The binder covers a patch of the HNH domain-containing protein from Campylobacterales where short strands and a loop near the N-terminus lie beside helices near the C-terminus. It is an antibody Fv, the paired variable domains of a heavy and a light chain.

Target sequence: MQNSKTFGTCITCQRYTALTKHHLTPKKRHKKKTKKKIDNLDALIMVCRKCHDGIHDLYDERTLAEQFNTLEKIYADEALQKHFAWVGKCKK

Starting design: VH: EVQLVESGGGLIQPGGSLRLSCVVSGFSSSGFIGSWIRQAPGKGLEWVSVIWFDGDTNYADSVKGRFTISRDSSQNTLYLQMNSLRAEDTAVYYCARIIIKEPAWGQGTLVTVSS VL: DIQMTQSPSPLSASVGDRVTITCQASQDVFGALNWYQQKPGKAPKLLIHDASTLQAGVPSRFSGSGSGTDFTFTISSLQPEDIATYYCQQHLDSPYTFGGGTKVEIK

Folding the sequences together gives this model.
């Protein structure tokens, strides 16, 4: 049963906790890409639920796909970083 | 590539004060979480302090009340203000970026506290 | 505070040997355990995060395992360039304490 959840360091808030998958590129676009693009690990990041929810609370799917489709762009956004810092102080 | 350069170390008497600086350059896309780690001569690593993106801080018990970590984001500079220095604060002080995707450490700056 | 105890320290081994370093936490840190390499005169370098995940560019001869309170760092075949002091660090709770270090030497 140890494989039912992934635990690790959230790449955005740096807490060690349960992780979720966040797709930087929408899944529909993955199916239309070449094998190289489909195998690109930069298209998927591991973040905790609170960071994941904040990403989607702050920006809609179109904005995420167009403006926040790399980890570098996510890190550069002040609103997201403020949220991640808040999450990083959470005990859970 | 991210580079961190510490400065401000030197010789100081017990009870004195010193301010360390760490200039960060080569940011690719990351926010700035800064930490100080120290290493006494011939000894191991000791975590000292951290400052998060929102300005919150944490400290090791051995330095609480005497050391203050701060940041000037307009100059990408991390500071460690060290007051009421003691002989046991003698160490090489490293600044570090603690984001696991792009961890980076400076070269260190030596602080010697001696009469 | 969470205390981190490393052993052995120091350690002598021959080129090609399997080297094992252990780290014990005074409380459960789950998998929030990092391993660093520090060569003489240099800043530490993060090799492994979250007990077992290698940083990019780190040779596959390095590995880590464990969870909870007992952790192991292994060099499967010691190379001359692996002469260094190795540190564990828990990153679950502040203060983010380090182990005392293990100096690895070639005999």
């Amino acid at each position: 049963m140890q494989n039912s959840k992934t635990f690790g360091t959230c790449i955005t808030c740096q807490r060690y906790t349960a992780l979720t998958k966040h797709h930087l590129t929408p899944k529909k676009r993955h199916k239309k890409k070449t094998k190289k693009k489909i195998d690109n690990l930069d298209a998927l990041i591991m973040v905790c639920r609170k960071c994941h929810d904040g990403i989607h609370d702050l920006y809609d799917e179109r904005t995420l796909a167009e403006q926040f489709n790399t980890l570098e762009k996510i890190y550069a956004d002040e609103a997201l970083q403020k949220h991640f810092a808040w999450v990083g102080k959470c005990k859970k | 590539e991210v580079q961190l350069v510490e400065s401000g170390g030197g010789l100081i008497q017990p009870g004195g004060s010193l301010r360390l600086s760490c200039v960060v350059s080569g940011f690719s896309s990351s926010g700035f979480i800064g930490s100080w780690i120290r290493q006494a001569p011939g000894k191991g690593l000791e975590w000292v302090s951290v400052i998060w993106f929102d300005g919150d801080t944490n400290y090791a018990d051995s330095v609480k009340g005497r050391f203050t970590i701060s940041r000037d984001s307009s100059q990408n500079t991390l500071y460690l203000q060290m007051n009421s220095l003691r002989a046991e604060d003698t160490a090489v002080y490293y600044c570090a970026r603690i984001i696991i995707k792009e961890p980076a450490w400076g070269q260190g700056t030596l602080v010697t506290v001696s009469s | 505070d969470i205390q981190m105890t490393q052993s052995p320290s120091p350690l002598s081994a021959s080129v090609g040997d399997r080297v094992t370093i252990t780290c014990q936490a005074s409380q459960d840190v789950f998998g929030a355990l990092n391993w660093y390499q520090q060569k003489p005169g240099k800043a530490p370098k993060l090799l492994i995060h979250d007990a077992s995940t290698l940083q990019a560019g780190v040779p596959s001869r390095f590995s880590g395992s464990g969870s909870g309170t007992d952790f192991t760092f292994t060099i499967s075949s010691l190379q001359p360039e692996d002469i260094a002091t190795y540190y564990c660090q828990q990153h679950l709770d502040s203060p983010y304490t380090f182990g005392g270090g293990t100096k690895v030497e070639i005999k």

Binder residues carry H: or L: for their chain, target residues have no prefix, and numbering is sequential along each chain. All structures are computed, and every verdict on binding comes from a prediction rather than a measurement. Each mutant is made from and compared with the reference, the best design so far.

## Mutant 1

How does L:D50→R + L:L92→I fare? L:D50, in CDR-L2, packs against G8, T9 and Y16 and hydrogen-bonds to T9, including its backbone. L:L92, in CDR-L3, only grazes Y16.

The mutant is predicted to bind worse, and the starting design remains the reference. No reliable pose emerges. Arginine is long and positive, so it probably cannot replace aspartate as a hydrogen-bond acceptor, though either substitution could contribute.

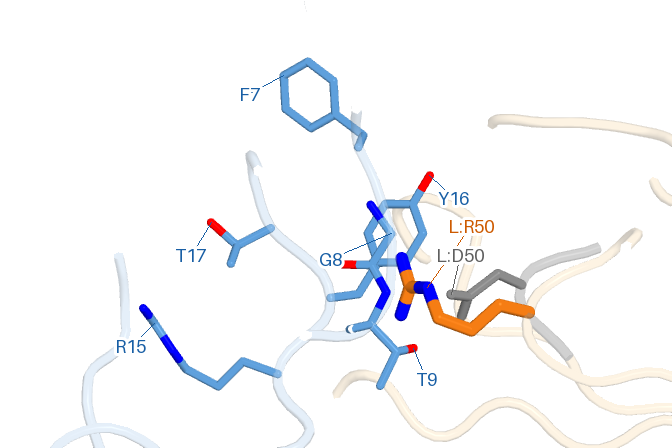
L:D50→R near G8, T9 and Y16, with the old side chain gray, the new one orange and target residues blue. In every panel, a dashed line is a polar contact in that particular model; the discussion ignores those that don't recur across predictions.

## Mutant 2

What follows from H:K101→A + H:E102→S in CDR-H3? H:K101 lies against I11 and L71, while H:E102 has no lasting contact.

This pair is predicted to bind better and becomes the reference. H:A101 keeps I11 but gives up L71, H:S102 stays clear of the target, and H:I99 gains Q14. A small nonpolar residue may suit these hydrophobic neighbors better than lysine, but the two substitutions are not tested separately.

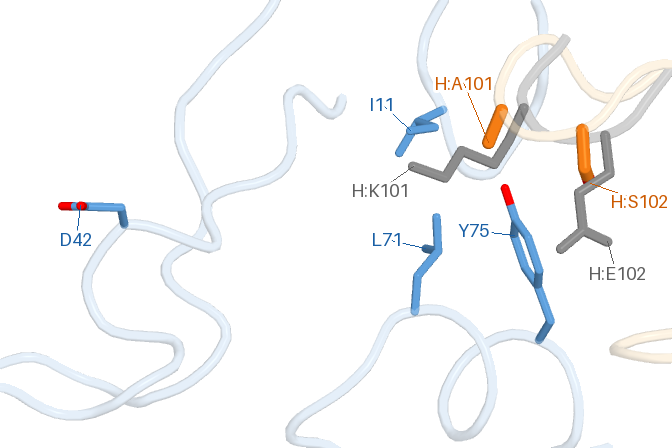
H:K101→A + H:E102→S, with I11, L71 and Y75.

## Mutant 3

What does H:G31→E do? This CDR-H1 glycine barely reaches Y75 and Q81.

Predicted binding is better, so the glutamate is carried forward. It packs against Y75, while L:H91 loses its packing on T9. The gain belongs to this single substitution, plausibly because a side chain can cover tyrosine surface that glycine leaves open.

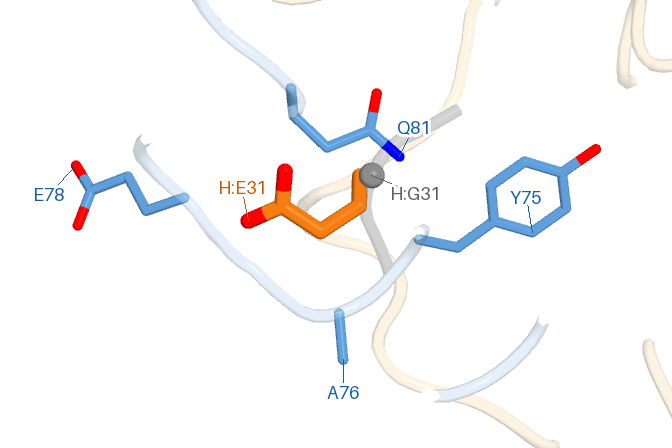
H:G31→E with Y75, A76, E78 and Q81.

## Mutant 4

How does H:W52→R + L:A32→I compare? H:W52, in CDR-H2, rests on K89, and L:A32, in CDR-L1, on Y16.

The mutant is predicted to bind much worse and is dropped. Its placement on the target is uncertain. Arginine may repel K89, and branched isoleucine may crowd Y16.

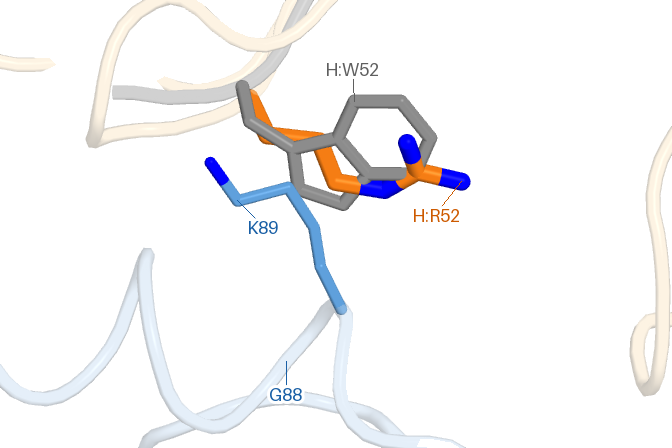
H:W52→R beside G88 and K89.

## Mutant 5

What happens with H:I99→N + L:D50→N? H:I99, in CDR-H3, packs against Q14 and Y75, and L:D50 holds T9 through hydrogen bonds.

Predicted binding is far worse, with no dependable pose. Asparagine makes H:99 polar beside an aromatic ring. At L:50 it keeps aspartate's shape but removes the charge and swaps an acceptor for a donor. Either change could explain the loss.

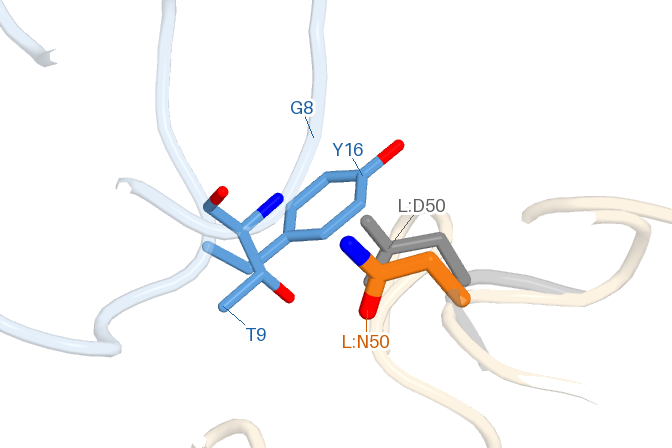
L:D50→N with G8, T9 and Y16.

## Mutant 6

Where does H:W52→L + H:D54→S lead? Both CDR-H2 residues meet K89, the tryptophan by packing and the aspartate by a salt bridge. H:D54 also touches A85.

This mutant is predicted to bind much worse. The binder shifts, leaving H:L52 brushing Q14 and H:S54 brushing G88 and K89. H:F53 trades Q81 and K82 for F84, and H:D56 stops packing on K89. Removing both a broad ring and a negative charge probably loosens the hold on that lysine.

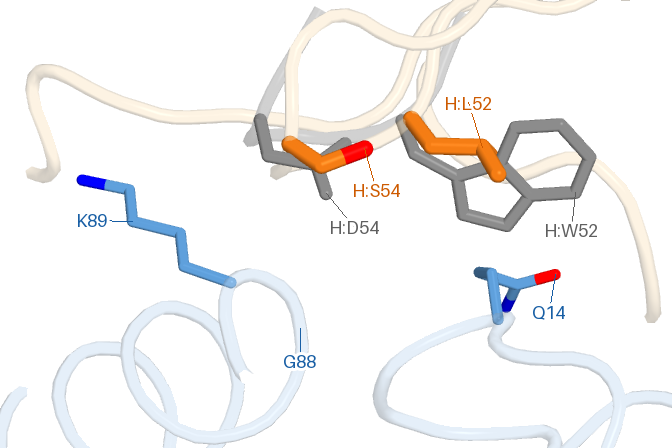
H:W52→L + H:D54→S, with Q14, G88 and K89.

## Mutant 7

What is the effect of H:I100→H + L:G31→A? H:I100, in CDR-H3, packs on T9 and makes a backbone hydrogen bond to Q14. L:G31, in CDR-L1, makes one to Y16.

The pair is predicted to bind far worse, and the model cannot settle on a pose. Backbone bonds depend on loop shape, which either new side chain might disturb.

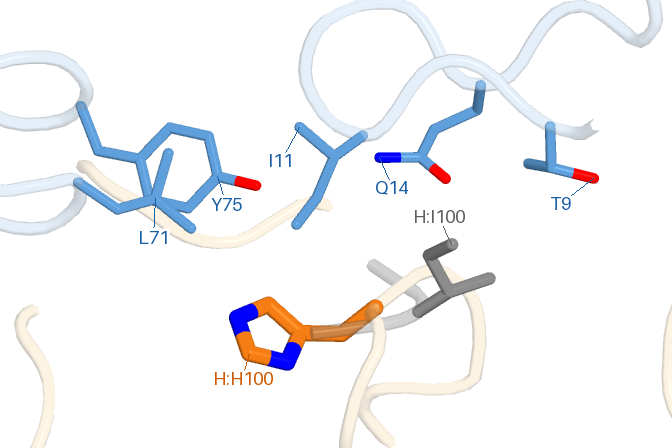
H:I100→H near T9, I11 and Q14.

## Mutant 8

What about L:G31→K + L:L92→G? Both sit by Y16, the glycine bonded through its backbone and the leucine in faint contact.

The result is predicted to bind worse, so the reference stands. L:K31 packs against Y16 without the hydrogen bond, and L:G92 has no persistent contact. Packing may be a poor exchange for that bond, although losing the leucine could also matter.

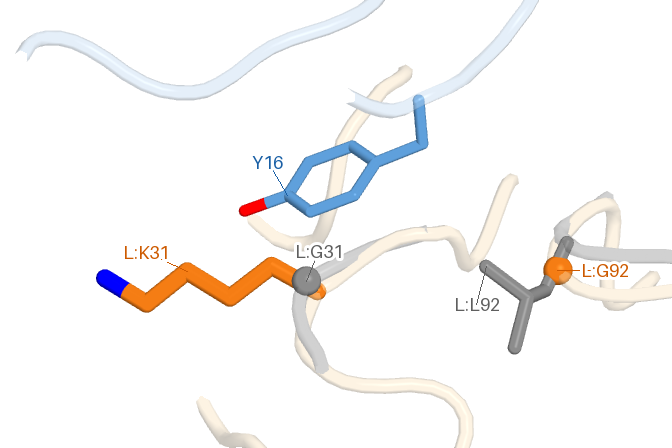
L:G31→K + L:L92→G around Y16.

## Mutant 9

How does H:D54→N + H:I100→E turn out? H:D54 touches A85 and pairs with K89, while H:I100 meets T9 and Q14.

Predicted binding is much worse, and no trustworthy pose is found. Asparagine cannot form the salt bridge, and glutamate puts a charge where a hydrophobic side chain packed. Both are plausible causes.

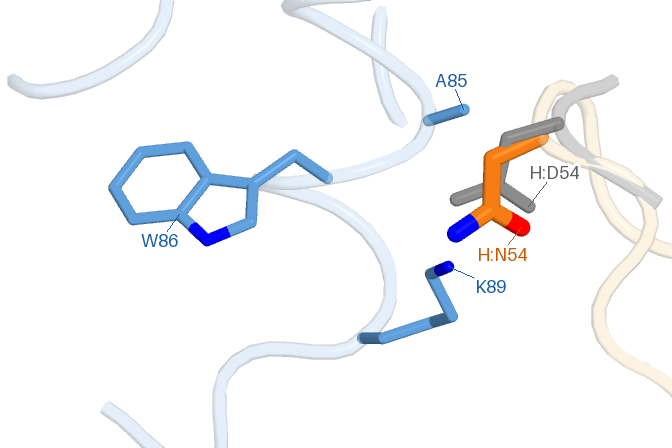
H:D54→N with A85, W86 and K89.

## Mutant 10

What does L:G31→A do alone? It adds a methyl group to the residue whose backbone bonds to Y16.

That is enough for the mutant to be predicted to bind far worse. Alanine packs on Y16, but the hydrogen bond disappears, as do the contacts of H:W52 with K89 and H:F53 with K82. The larger lysine in mutant 8 also loses the bond, with a milder penalty, so bulk alone is an unlikely explanation. The loop may need a backbone conformation that favors glycine.

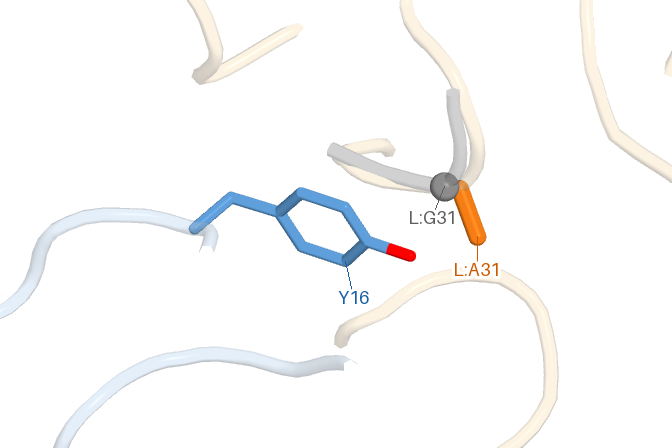
L:G31→A next to Y16.

## Mutant 11

What comes of H:D54→F by itself? The aspartate lies against A85 and forms a salt bridge with K89.

The phenylalanine mutant is predicted to bind much worse and has no reliable pose. This isolates H:54 as a sensitive position. Serine, asparagine and phenylalanine all appear in poorer mutants and all lack the negative charge, which suggests that the salt bridge matters.

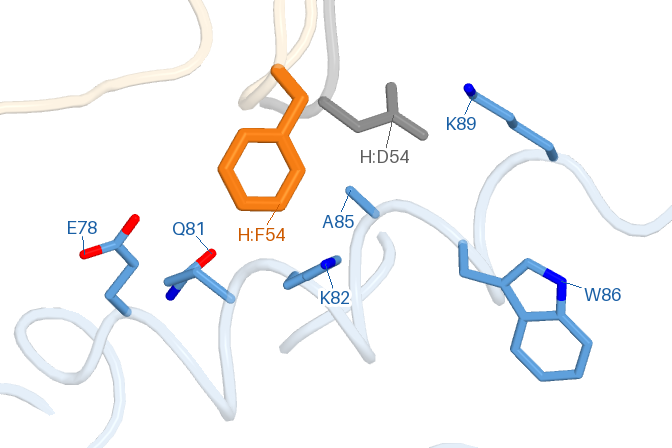
H:D54→F near K82, A85, W86 and K89.

## Mutant 12

How does H:I100→H + L:L92→S compare? The isoleucine contacts T9 and Q14, and the leucine just reaches Y16.

This combination is predicted to bind far worse, with its pose unresolved. Histidine now gives this result with two different partners, so its polar ring probably fits badly against T9, though it is never tested alone.

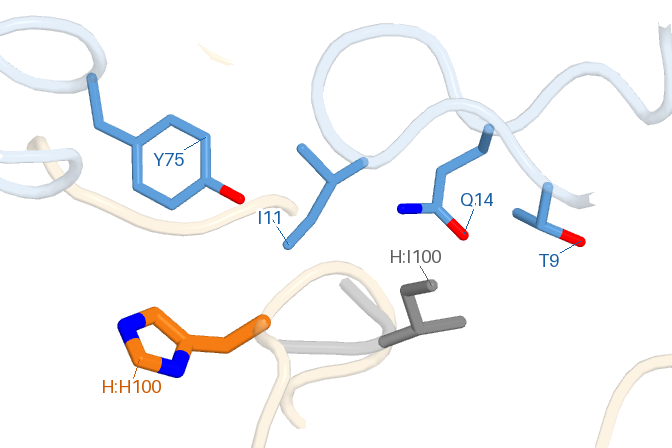
H:I100→H with T9, I11, Q14 and Y75.

## Mutant 13

What happens with H:I99→L + L:S94→Y? H:I99 packs against Q14 and Y75, whereas L:S94, in CDR-L3, has no stable contact.

The mutant is predicted to bind better and takes over as the reference. H:L99 keeps Y75 and releases Q14, and L:Y94 makes no regular contact. H:F32 gains Y75 and Q81, and H:W52 gains A85. Leucine's different branching may let the heavy chain settle against the helices, but an indirect contribution from the tyrosine remains possible.

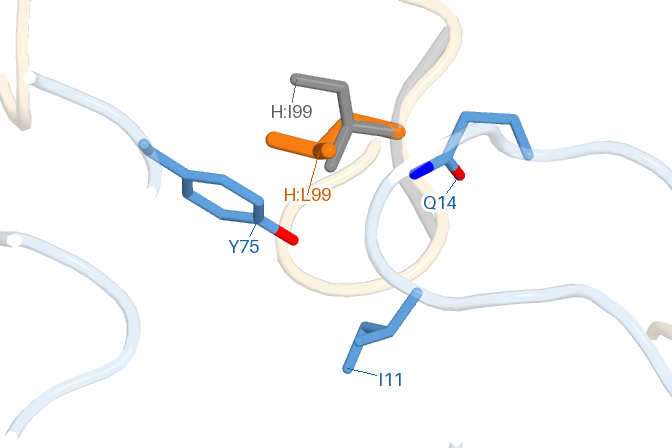
H:I99→L with I11, Q14 and Y75.

## Mutant 14

What follows from H:F27→W + H:L99→D? H:F27, in CDR-H1, rests on E72, and H:L99 on Y75.

Predicted binding becomes much worse. H:W27 touches both E72 and Y75, but H:D99 contacts Q14 instead of Y75. H:F32 loses Y75 and Q81, H:W52 trades A85 for Q14, and H:I100 picks up I11. Together with the asparagine in mutant 5, this suggests that H:99 should stay hydrophobic, though neither substitution is isolated.

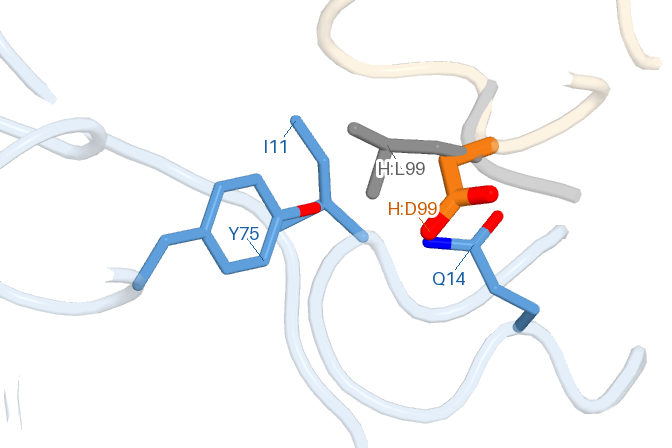
H:L99→D near I11, Q14 and Y75.

## Mutant 15

How does L:D50→M + L:D93→Y fare? L:D50 contacts G8, T9 and Y16, and L:D93, in CDR-L3, forms a salt bridge with K91.

The pair is predicted to bind far worse, and no convincing pose results. Methionine is a poor hydrogen-bond partner for T9, and tyrosine has no charge to offer K91, so two polar anchors are probably lost together.

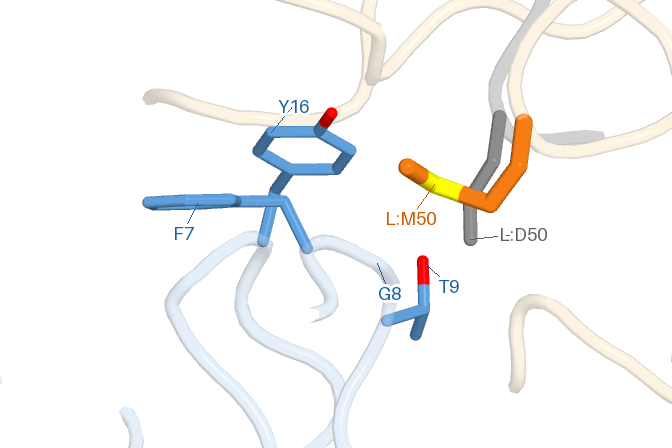
L:D50→M with G8, T9 and Y16.

## Mutant 16

What does H:W52→E + H:I100→Y do? H:W52 packs against A85 and K89, and H:I100 packs on T9 while its backbone bonds to Q14.

This mutant is predicted to bind much worse. H:E52 forms a salt bridge with K89, and H:Y100 turns to Y75. H:L99 leaves Y75 and takes over the backbone bond to Q14, while H:F32 loses Q81 and H:F53 loses E78. The new charge pair apparently cannot make up for the missing tryptophan and rearranged CDR-H3.

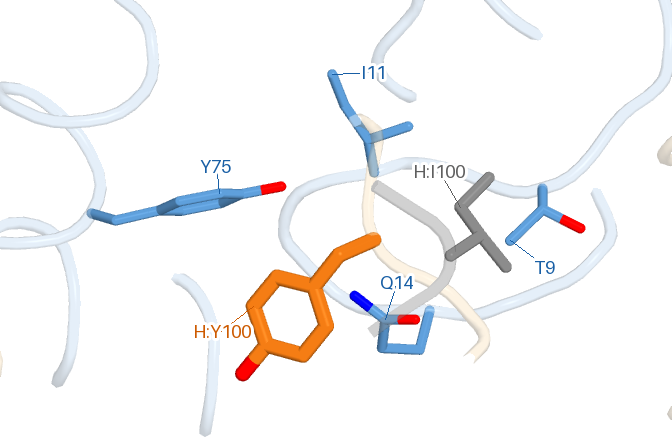
H:I100→Y with T9, I11, Q14 and Y75.

## Mutant 17

What is the effect of H:F27→M + L:Y96→W? H:F27 lies against E72, and L:Y96, in CDR-L3, has no sustained target contact.

The mutant is predicted to bind worse and is set aside. H:M27 only skims Y75, and L:W96 remains away from the target. H:E31 gains Y75 and A76, and H:F53 trades E78 for F84, but H:F32 loses Y75 and Q81. The phenylalanine at H:27 may help position CDR-H1, although the light-chain substitution could share responsibility.

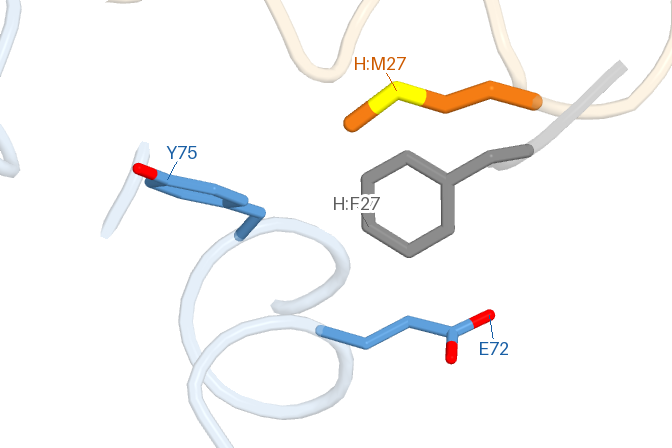
H:F27→M beside E72 and Y75.

## What the target wants

The best design is mutant 13, which is predicted to bind far better than the start and has a confidently modelled interface. It carries H:G31→E + H:I99→L + H:K101→A + H:E102→S + L:S94→Y.

Final design: VH: EVQLVESGGGLIQPGGSLRLSCVVSGFSSSEFIGSWIRQAPGKGLEWVSVIWFDGDTNYADSVKGRFTISRDSSQNTLYLQMNSLRAEDTAVYYCARILIASPAWGQGTLVTVSS VL: DIQMTQSPSPLSASVGDRVTITCQASQDVFGALNWYQQKPGKAPKLLIHDASTLQAGVPSRFSGSGSGTDFTFTISSLQPEDIATYYCQQHLDYPYTFGGGTKVEIK

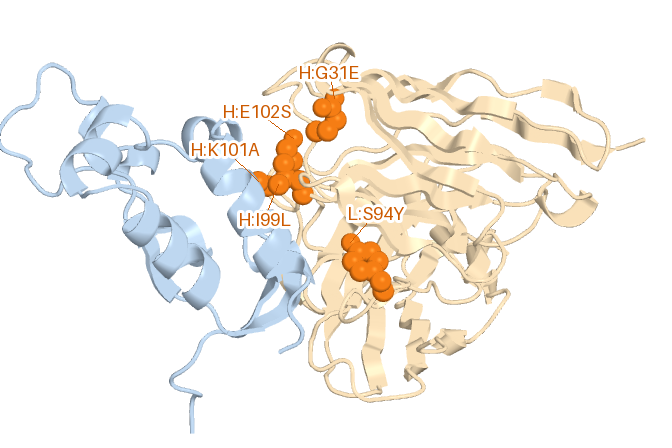
The whole final complex, with the target pale blue, the binder pale orange and the side chains that differ from the start as orange spheres.

On the strands, the predictions favor aspartate at L:50 to hydrogen-bond with T9, glycine at L:31 for the backbone bond to Y16, and isoleucine at H:100 by T9 and Q14. L:A32 and L:H91 add packing on Y16.

Around Y75 and I11, they favor nonpolar side chains: leucine at H:99, alanine at H:101 and phenylalanine at H:32. Glutamate at H:31 helps when introduced, although it is not among the final design's steady contacts. Aromatic H:F27, H:W52 and H:F53 cover the helical surface from E72 to K89, and the aspartates at H:54, H:56 and L:93 pair with K89 and K91.

The predictions argue against removing the negative charge at H:54 or L:50, adding a side chain at L:31, putting polar residues at H:99 or H:100, and replacing H:W52. The evidence is firmest for L:31 and H:54, where single substitutions isolate the effect, while the other warnings rest on paired substitutions.